# Substitutions in a nanobody against a Flavobacteriales four helix bundle protein

The target is a four helix bundle protein from Flavobacteriales.

Target sequence: MIFSKSNKYQNNPILKETFEFALEIVNYSELLEEKRKFVFAKQIIRSGTSIGANVKEAQNAESKADFIHKMKTALKEADETEYWLFLCENVESYPNPNKLINKLNTIIKILNKIISSSKKAIR

Starting nanobody, numbered sequentially rather than by an antibody scheme: QVQLVESGGGLVQAGGSLRLSCAASGFTSSYSETAWFRRAPGKEREFVAAILDYAGATFYTDSVKGRFTISRDHAKNTVSLQMNSLRPEDTAVYYCATRDILTDEEYWGQGTRVTVSA

Co-folded model of the target and the binder:
Amino acid sequence: MIFSKSNKYQNNPILKETFEFALEIVNYSELLEEKRKFVFAKQIIRSGTSIGANVKEAQNAESKADFIHKMKTALKEADETEYWLFLCENVESYPNPNKLINKLNTIIKILNKIISSSKKAIR
Amino acid sequence: QVQLVESGGGLVQAGGSLRLSCAASGFTSSYSETAWFRRAPGKEREFVAAILDYAGATFYTDSVKGRFTISRDHAKNTVSLQMNSLRPEDTAVYYCATRDILTDEEYWGQGTRVTVSA
Repeated sequence: MIFSKSNKYQNNPILKETFEFALEIVNYSELLEEKRKFVFAKQIIRSGTSIGANVKEAQNAESKADFIHKMKTALKEADETEYWLFLCENVESYPNPNKLINKLNTIIKILNKIISSSKKAIR
Repeated sequence: QVQLVESGGGLVQAGGSLRLSCAASGFTSSYSETAWFRRAPGKEREFVAAILDYAGATFYTDSVKGRFTISRDHAKNTVSLQMNSLRPEDTAVYYCATRDILTDEEYWGQGTRVTVSA
């Protein structure tokens, strides 16, 4: 992967995880378009790539509170993406999204931990 | 056993620079937050700077913004605090602390003394 040569993403695991997920979302969206599932393809690419975009934007946060706000926005997009992928999983004509769902579940758990950790600042 | 060891402290004249290092051993989490705190004589420990290792975001207390830079060297598993334009008010014992956000385990170093003379 071309971005894998960048220490920025390799050394920042939430950036890496969400960027890799975004690439898989792009591939899945293209498969949906091949199957003429255009409405779902559009929804999934928007919400699925927004997770990593919000994480990337959070690197420039001016405060920890601002950073956590960005993480909450990423989590909201992850929850929406999960809903769309569950719909795809339950409709026979849709490509199997199980690999995406598993990776997304990991991302959701991590985002929740990042957000909850804001209540236990290092003292 | 996890150990954090600070180094790089010393005596420096106002306007000078020092680089503190926090070396971690036995701690391998990729989802960690590392921060520097300081305690000046007769004062409470105060936050100085933090780096959220998992995202690369950095934060500073207002009095050090523009003068101090926190960074991570992943190959050496160290977090550094570059302190420039030092002032007598920066005189303190500096502590590094790391927390694994997945387990909530928190570790502290023993501290390194920084003295800034007028």

All structures and binding outcomes described here are computed predictions, not measurements.

## Round 1: E33N/D53Y

The nanobody takes E33N in CDR1 and D53Y in CDR2, and ranks far worse than the starting sequence. Its E33 forms a salt bridge with target K64, while D53 only grazes target N11, N12 and P13. The variant cannot be placed reliably on the target. Losing the charge pair or adding a bulky ring could each be responsible.

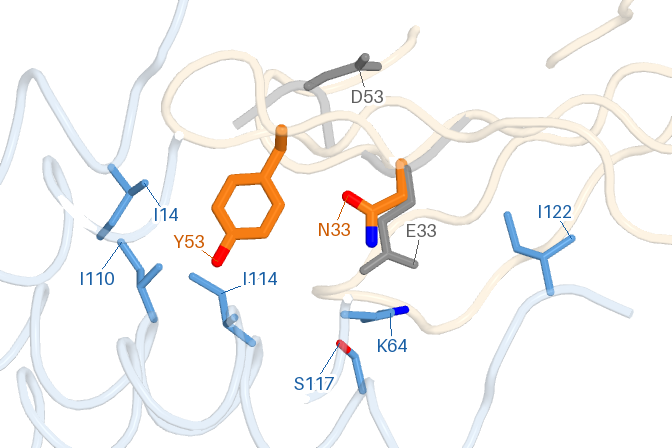
E33N/D53Y laid onto the parent's pose, with old side chains gray, new ones orange, and target residues, including K64 and I14, blue. In every panel, a dashed line is a polar contact in that particular model; a bond that most other predictions lack is treated as absent in the text.

## Round 2: Y31L/A57L

With Y31L in CDR1 and A57L in CDR2, predicted affinity is much lower. In the parent sequence, Y31 rests against target P13 and I110 and hydrogen bonds to the I14 backbone, and A57 touches target F67. No convincing complex emerges. Leucine cannot make that side-chain hydrogen bond and may be too large at 57, but the two effects are not separated.

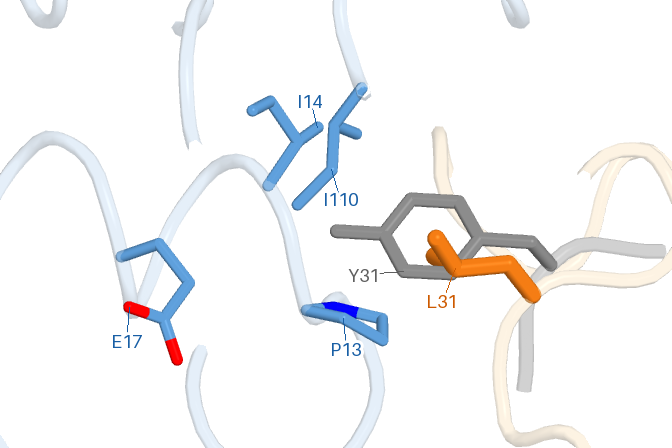
Y31L beside target P13, I14, E17 and I110.

## Round 3: F59S

F59S, in CDR2, is computed to be strongly unfavorable. The phenylalanine lies across target A61, E62, S63, K64 and F67. A small, polar serine could cover little of that surface, which probably explains why the model finds no dependable binding mode.

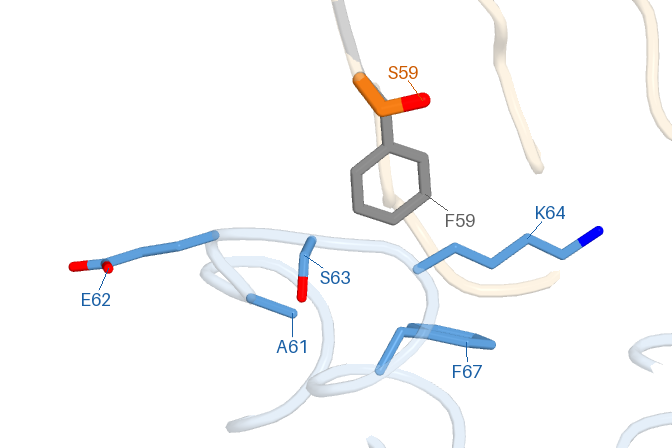
F59S superposed on the parent's pose, with target A61 through K64 and F67.

## Round 4: I101V

Shortening a CDR3 side chain with I101V gives a design that ranks better. Isoleucine touches target I114 and S117, whereas valine keeps only S117. Nearby, binder R99 and D104 gain hydrogen bonds to S117, and E106 meets target I122. Removing one carbon may let the loop settle more comfortably against the helix. I101V is carried forward.

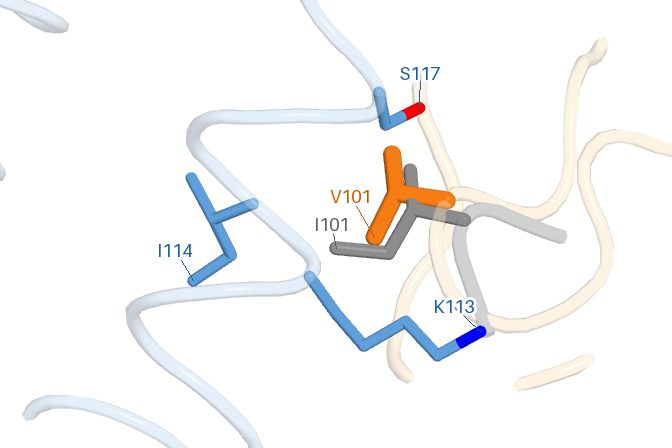
I101V against target K113, I114 and S117.

## Round 5: Y31G

Y31G in CDR1 comes out far behind the new parent sequence in the prediction. The tyrosine now contacts target P13, I14 and I110, with its hydrogen bond intact. Glycine removes the whole side chain and adds backbone flexibility, and the nanobody's placement becomes uncertain.

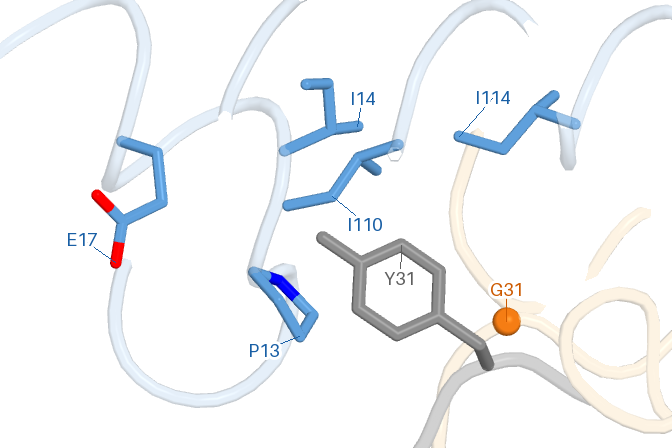
Y31G with target P13, I14, I110 and I114.

## Round 6: Y31V

Y31V, at the same position, also ranks far worse. Again there is no trustworthy complex to inspect. Valine is hydrophobic but short and lacks a hydroxyl, so the target patch around P13, I14 and I110 seems to need tyrosine's reach, its hydrogen bond, or both.

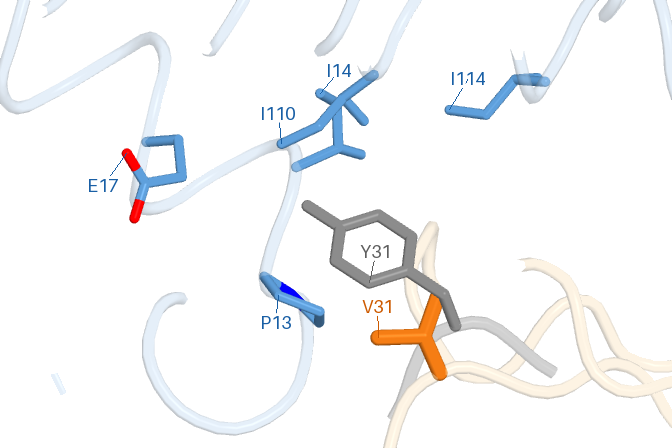
Y31V laid onto the parent's pose near target P13, I14 and I110.

## Round 7: Y54F

Predicted affinity is lower when Y54F removes a hydroxyl from CDR2. Phenylalanine keeps the contacts with target P13 and I114 and the main-chain hydrogen bond with I14, but no longer reaches F67. Elsewhere, binder F37 and F59 lose target R123 and A61 respectively, though E106 gains a hydrogen bond to the R123 backbone. Tyrosine's full length appears to help span this site.

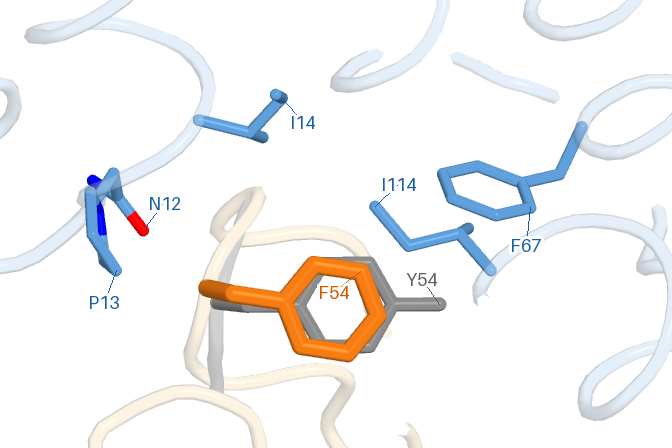
Y54F among target P13, I14, F67 and I114.

## Round 8: A55I

A55I in CDR2 is computed to be favorable. Alanine touches target F67 and hydrogen bonds through its backbone to target Q59. Isoleucine keeps both interactions and adds packing against target I14, V55, A58 and Q59, apparently filling a largely hydrophobic pocket.

Binder Y31 also reaches target I114, and R99 is no longer near the like charge of target K64. Binder F59 loses target A61, and L102 loses its backbone hydrogen bond to target K113. The parent sequence now carries A55I/I101V.

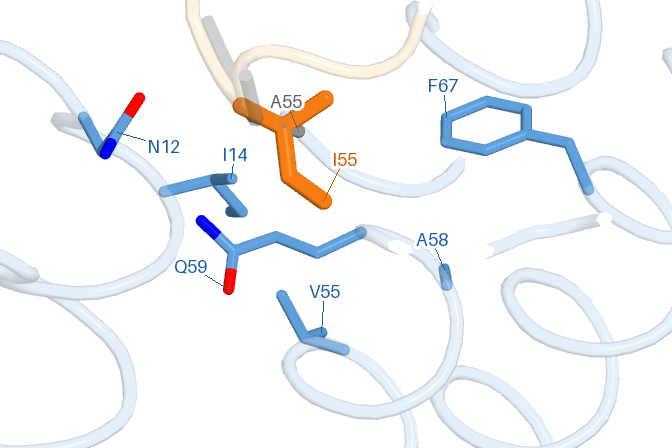
A55I with target I14, V55, A58, Q59 and F67.

## Round 9: I55W/D104Y

Combining I55W in CDR2 with D104Y in CDR3 lowers predicted affinity sharply. Tryptophan leaves target I14 and V55 and lies toward A61, S63 and K64, hydrogen bonding to the A58 backbone, as though too large for the pocket. Binder L52 and A57 lose target F67, and Y54 loses target P13. Meanwhile, D104Y trades a salt bridge with target K120 for glancing contacts. Either substitution could account for much of the loss.

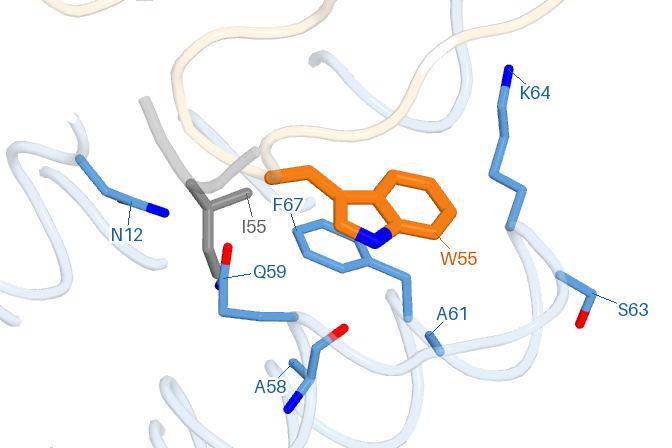
I55W beside target A58, Q59, A61, S63, K64 and F67.

## Round 10: R99K/L102W

The CDR3 pair R99K/L102W comes out ahead in the prediction. Lysine preserves arginine's hydrogen bonds to the backbone of target S117 and K120 and its contact with I122, but stops packing against K120. Tryptophan reaches target I110 as well as K113, which leucine already touches.

Binder V101 also gains contact with target K113, and D104 adds a salt bridge to K113 and a hydrogen bond to S117. Broader coverage of this helix plausibly helps, although neither substitution can be credited alone. Both join the parent sequence.

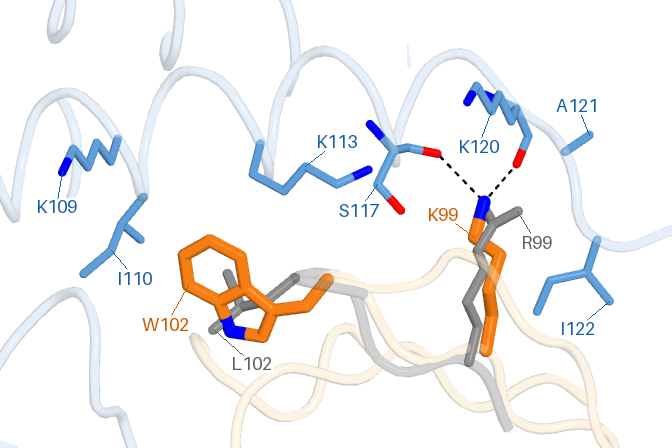
R99K/L102W along target I110, K113, S117, K120 and I122.

## Round 11: Y54M

With Y54M in CDR2, the design ranks worse. Methionine retains target P13, I114 and the main-chain hydrogen bond, but gives up tyrosine's packing against I14 and F67. Binder Y31 loses both of its interactions with target I14, and I55 loses a contact with target L15. The rigid ring may support its neighbors in a way a flexible chain cannot.

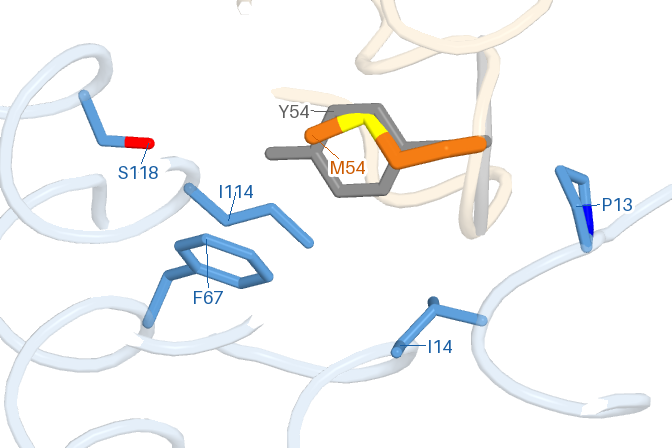
Y54M near target P13, I14, F67 and I114.

## Round 12: I55A

Reverting CDR2 with I55A is computed to be highly unfavorable. Alanine holds only target F67 and the hydrogen bond to Q59, giving up packing against target I14, L15, V55, A58 and Q59. Binder Y54 loses I14 too. This mirrors round 8 and supports the idea that filling the pocket matters.

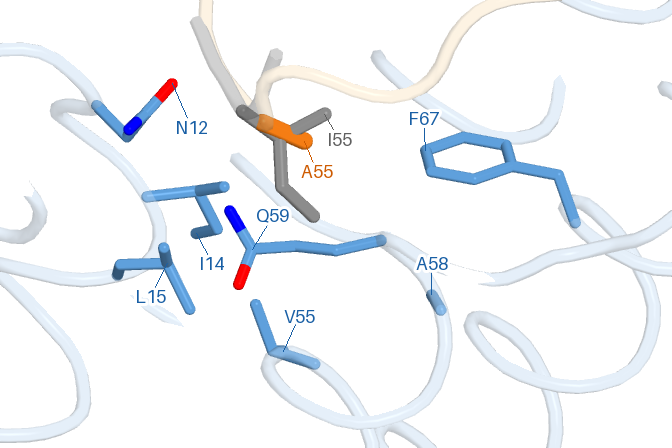
I55A with target I14, L15, V55, A58, Q59 and F67.

## Round 13: F59V

F59V in CDR2 comes out behind in the prediction. Where phenylalanine covers target A61, S63, K64 and F67, valine merely brushes S63 and K64, and binder I55 loses target L15. Together with F59S, this suggests that the site needs a broad side chain, and that hydrophobicity alone is insufficient.

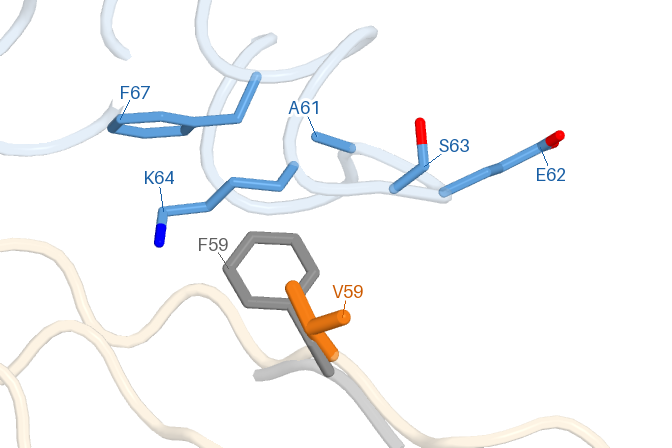
F59V facing target A61 through K64 and F67.

## Round 14: Y54R

Predicted affinity is far lower with Y54R in CDR2. Tyrosine sits among target P13, I14, F67 and I114, all nonpolar. Burying a charge there would probably be costly, though the variant yields no reliable structure in which to check this.

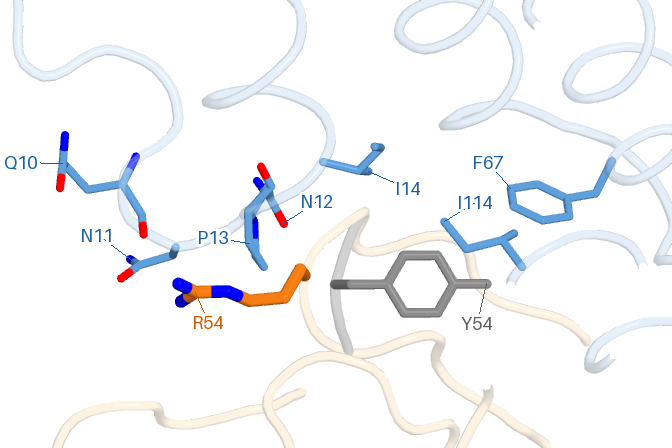
Y54R superposed on the parent's pose, with target P13, I14, F67 and I114.

## Round 15: E106D

E106D in CDR3 leaves predicted affinity essentially unchanged. Both acids touch target I122 and hydrogen bond to the R123 backbone. In the binder's framework, W108 gains a hydrogen bond to that backbone as R45 loses one, so the exchange looks even. The parent sequence keeps E106.

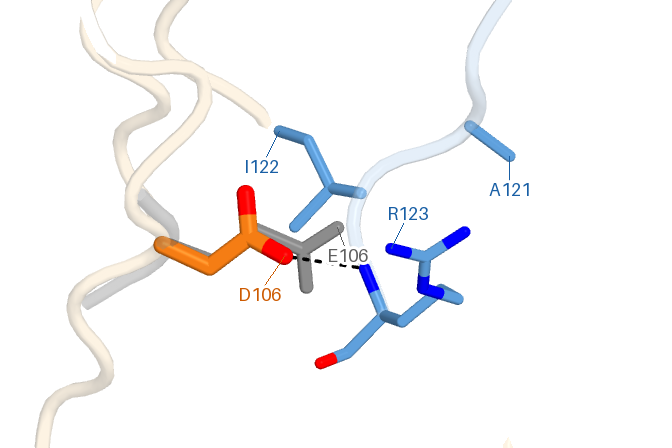
E106D beside target A121, I122 and R123.

## Round 16: E33Y

The CDR1 substitution E33Y ranks worse. Tyrosine maintains glutamate's contact with target I122 but cannot form the salt bridge with K64. Binder K99 also loses its hydrogen bonds to the target backbone, and I55 loses target L15. New contacts from binder A97 to target I122 and from W102 to target K109 apparently do not compensate.

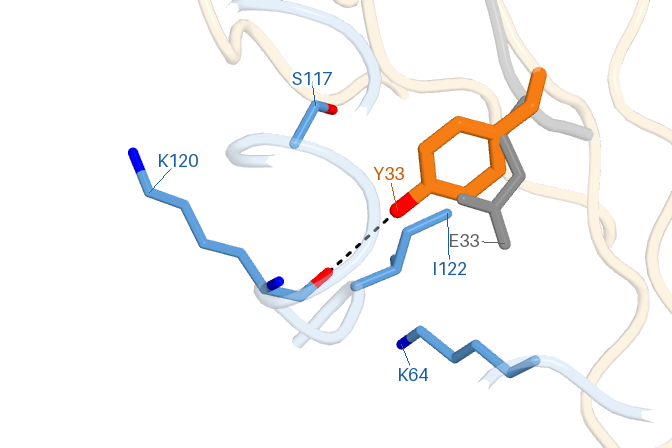
E33Y with target K64, S117, K120 and I122.

## Round 17: S30I

S30I in CDR1 ranks about level with the parent sequence. Serine scarcely reaches target P13, while isoleucine packs against it. The contacts do not explain why this brings no gain, and S30 stays.

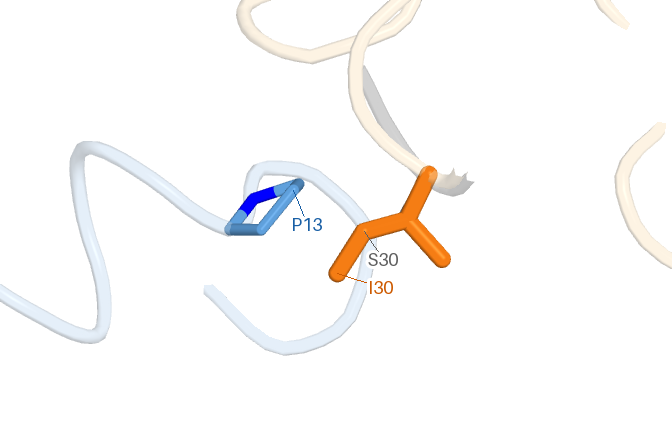
S30I next to target P13.

## Round 18: V101W

V101W in CDR3 comes out far behind in the prediction. Tryptophan keeps valine's contacts with target K113, I114 and S117 and adds I110. However, binder Y31 loses target I114, Y54 loses target I14, and I55 loses target L15. The large ring seems to gain its own contact by unsettling CDR1 and CDR2, consistent with valine outranking isoleucine earlier.

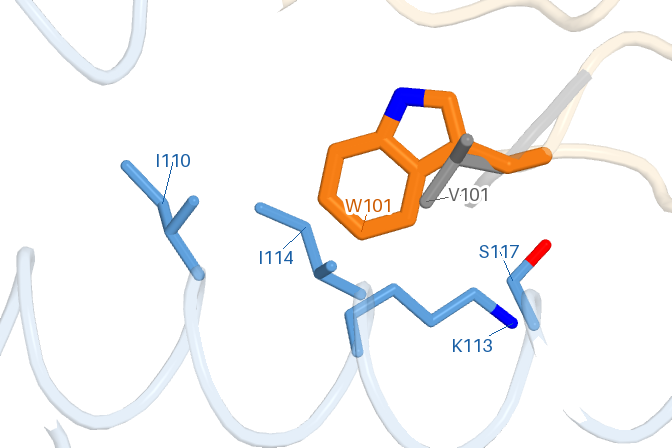
V101W against target I110, K113, I114 and S117.

## The resulting design

The best design is the parent sequence established in round 10, A55I/R99K/I101V/L102W. It ranks far better than the start, and its interface is predicted with confidence.

Final sequence: QVQLVESGGGLVQAGGSLRLSCAASGFTSSYSETAWFRRAPGKEREFVAAILDYIGATFYTDSVKGRFTISRDHAKNTVSLQMNSLRPEDTAVYYCATKDVWTDEEYWGQGTRVTVSA

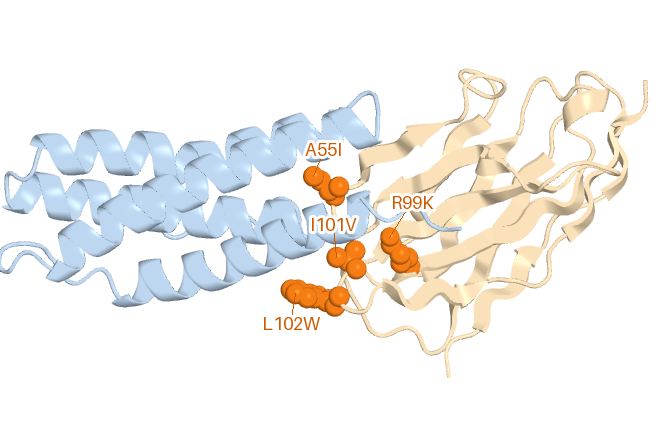
The final complex, with the target pale blue, the nanobody pale orange and the side chains that differ from the start as orange spheres.

## What this target wants from a binder

The predictions favor a closely fitted hydrophobic surface over target P13, I14, F67, I110 and I114. On the binder, that means tyrosine at 31 for packing and a hydrogen bond, tyrosine at 54 to span P13 and F67, and a broad phenylalanine at 59. Isoleucine at 55 suits the pocket lined by target I14, L15, V55 and A58. In CDR3, they favor a compact valine at 101, along with K99 and W102, which were tested only together.

Around this core, the favored design pairs acids with target lysines: binder E33 with K64, and D104 with K113 and K120. Binder positions 30 and 106 each tolerate the one alternative tried.

The predictions argue against shrinking binder residues 31, 55 or 59, replacing the tyrosine at 54 (above all with arginine), removing the acid at 33, or adding bulk at 101. Tryptophan at 55 and tyrosine at 104 are disfavored as a pair. Extra bulk is favored where it fills available space and leaves the main neighboring contacts intact.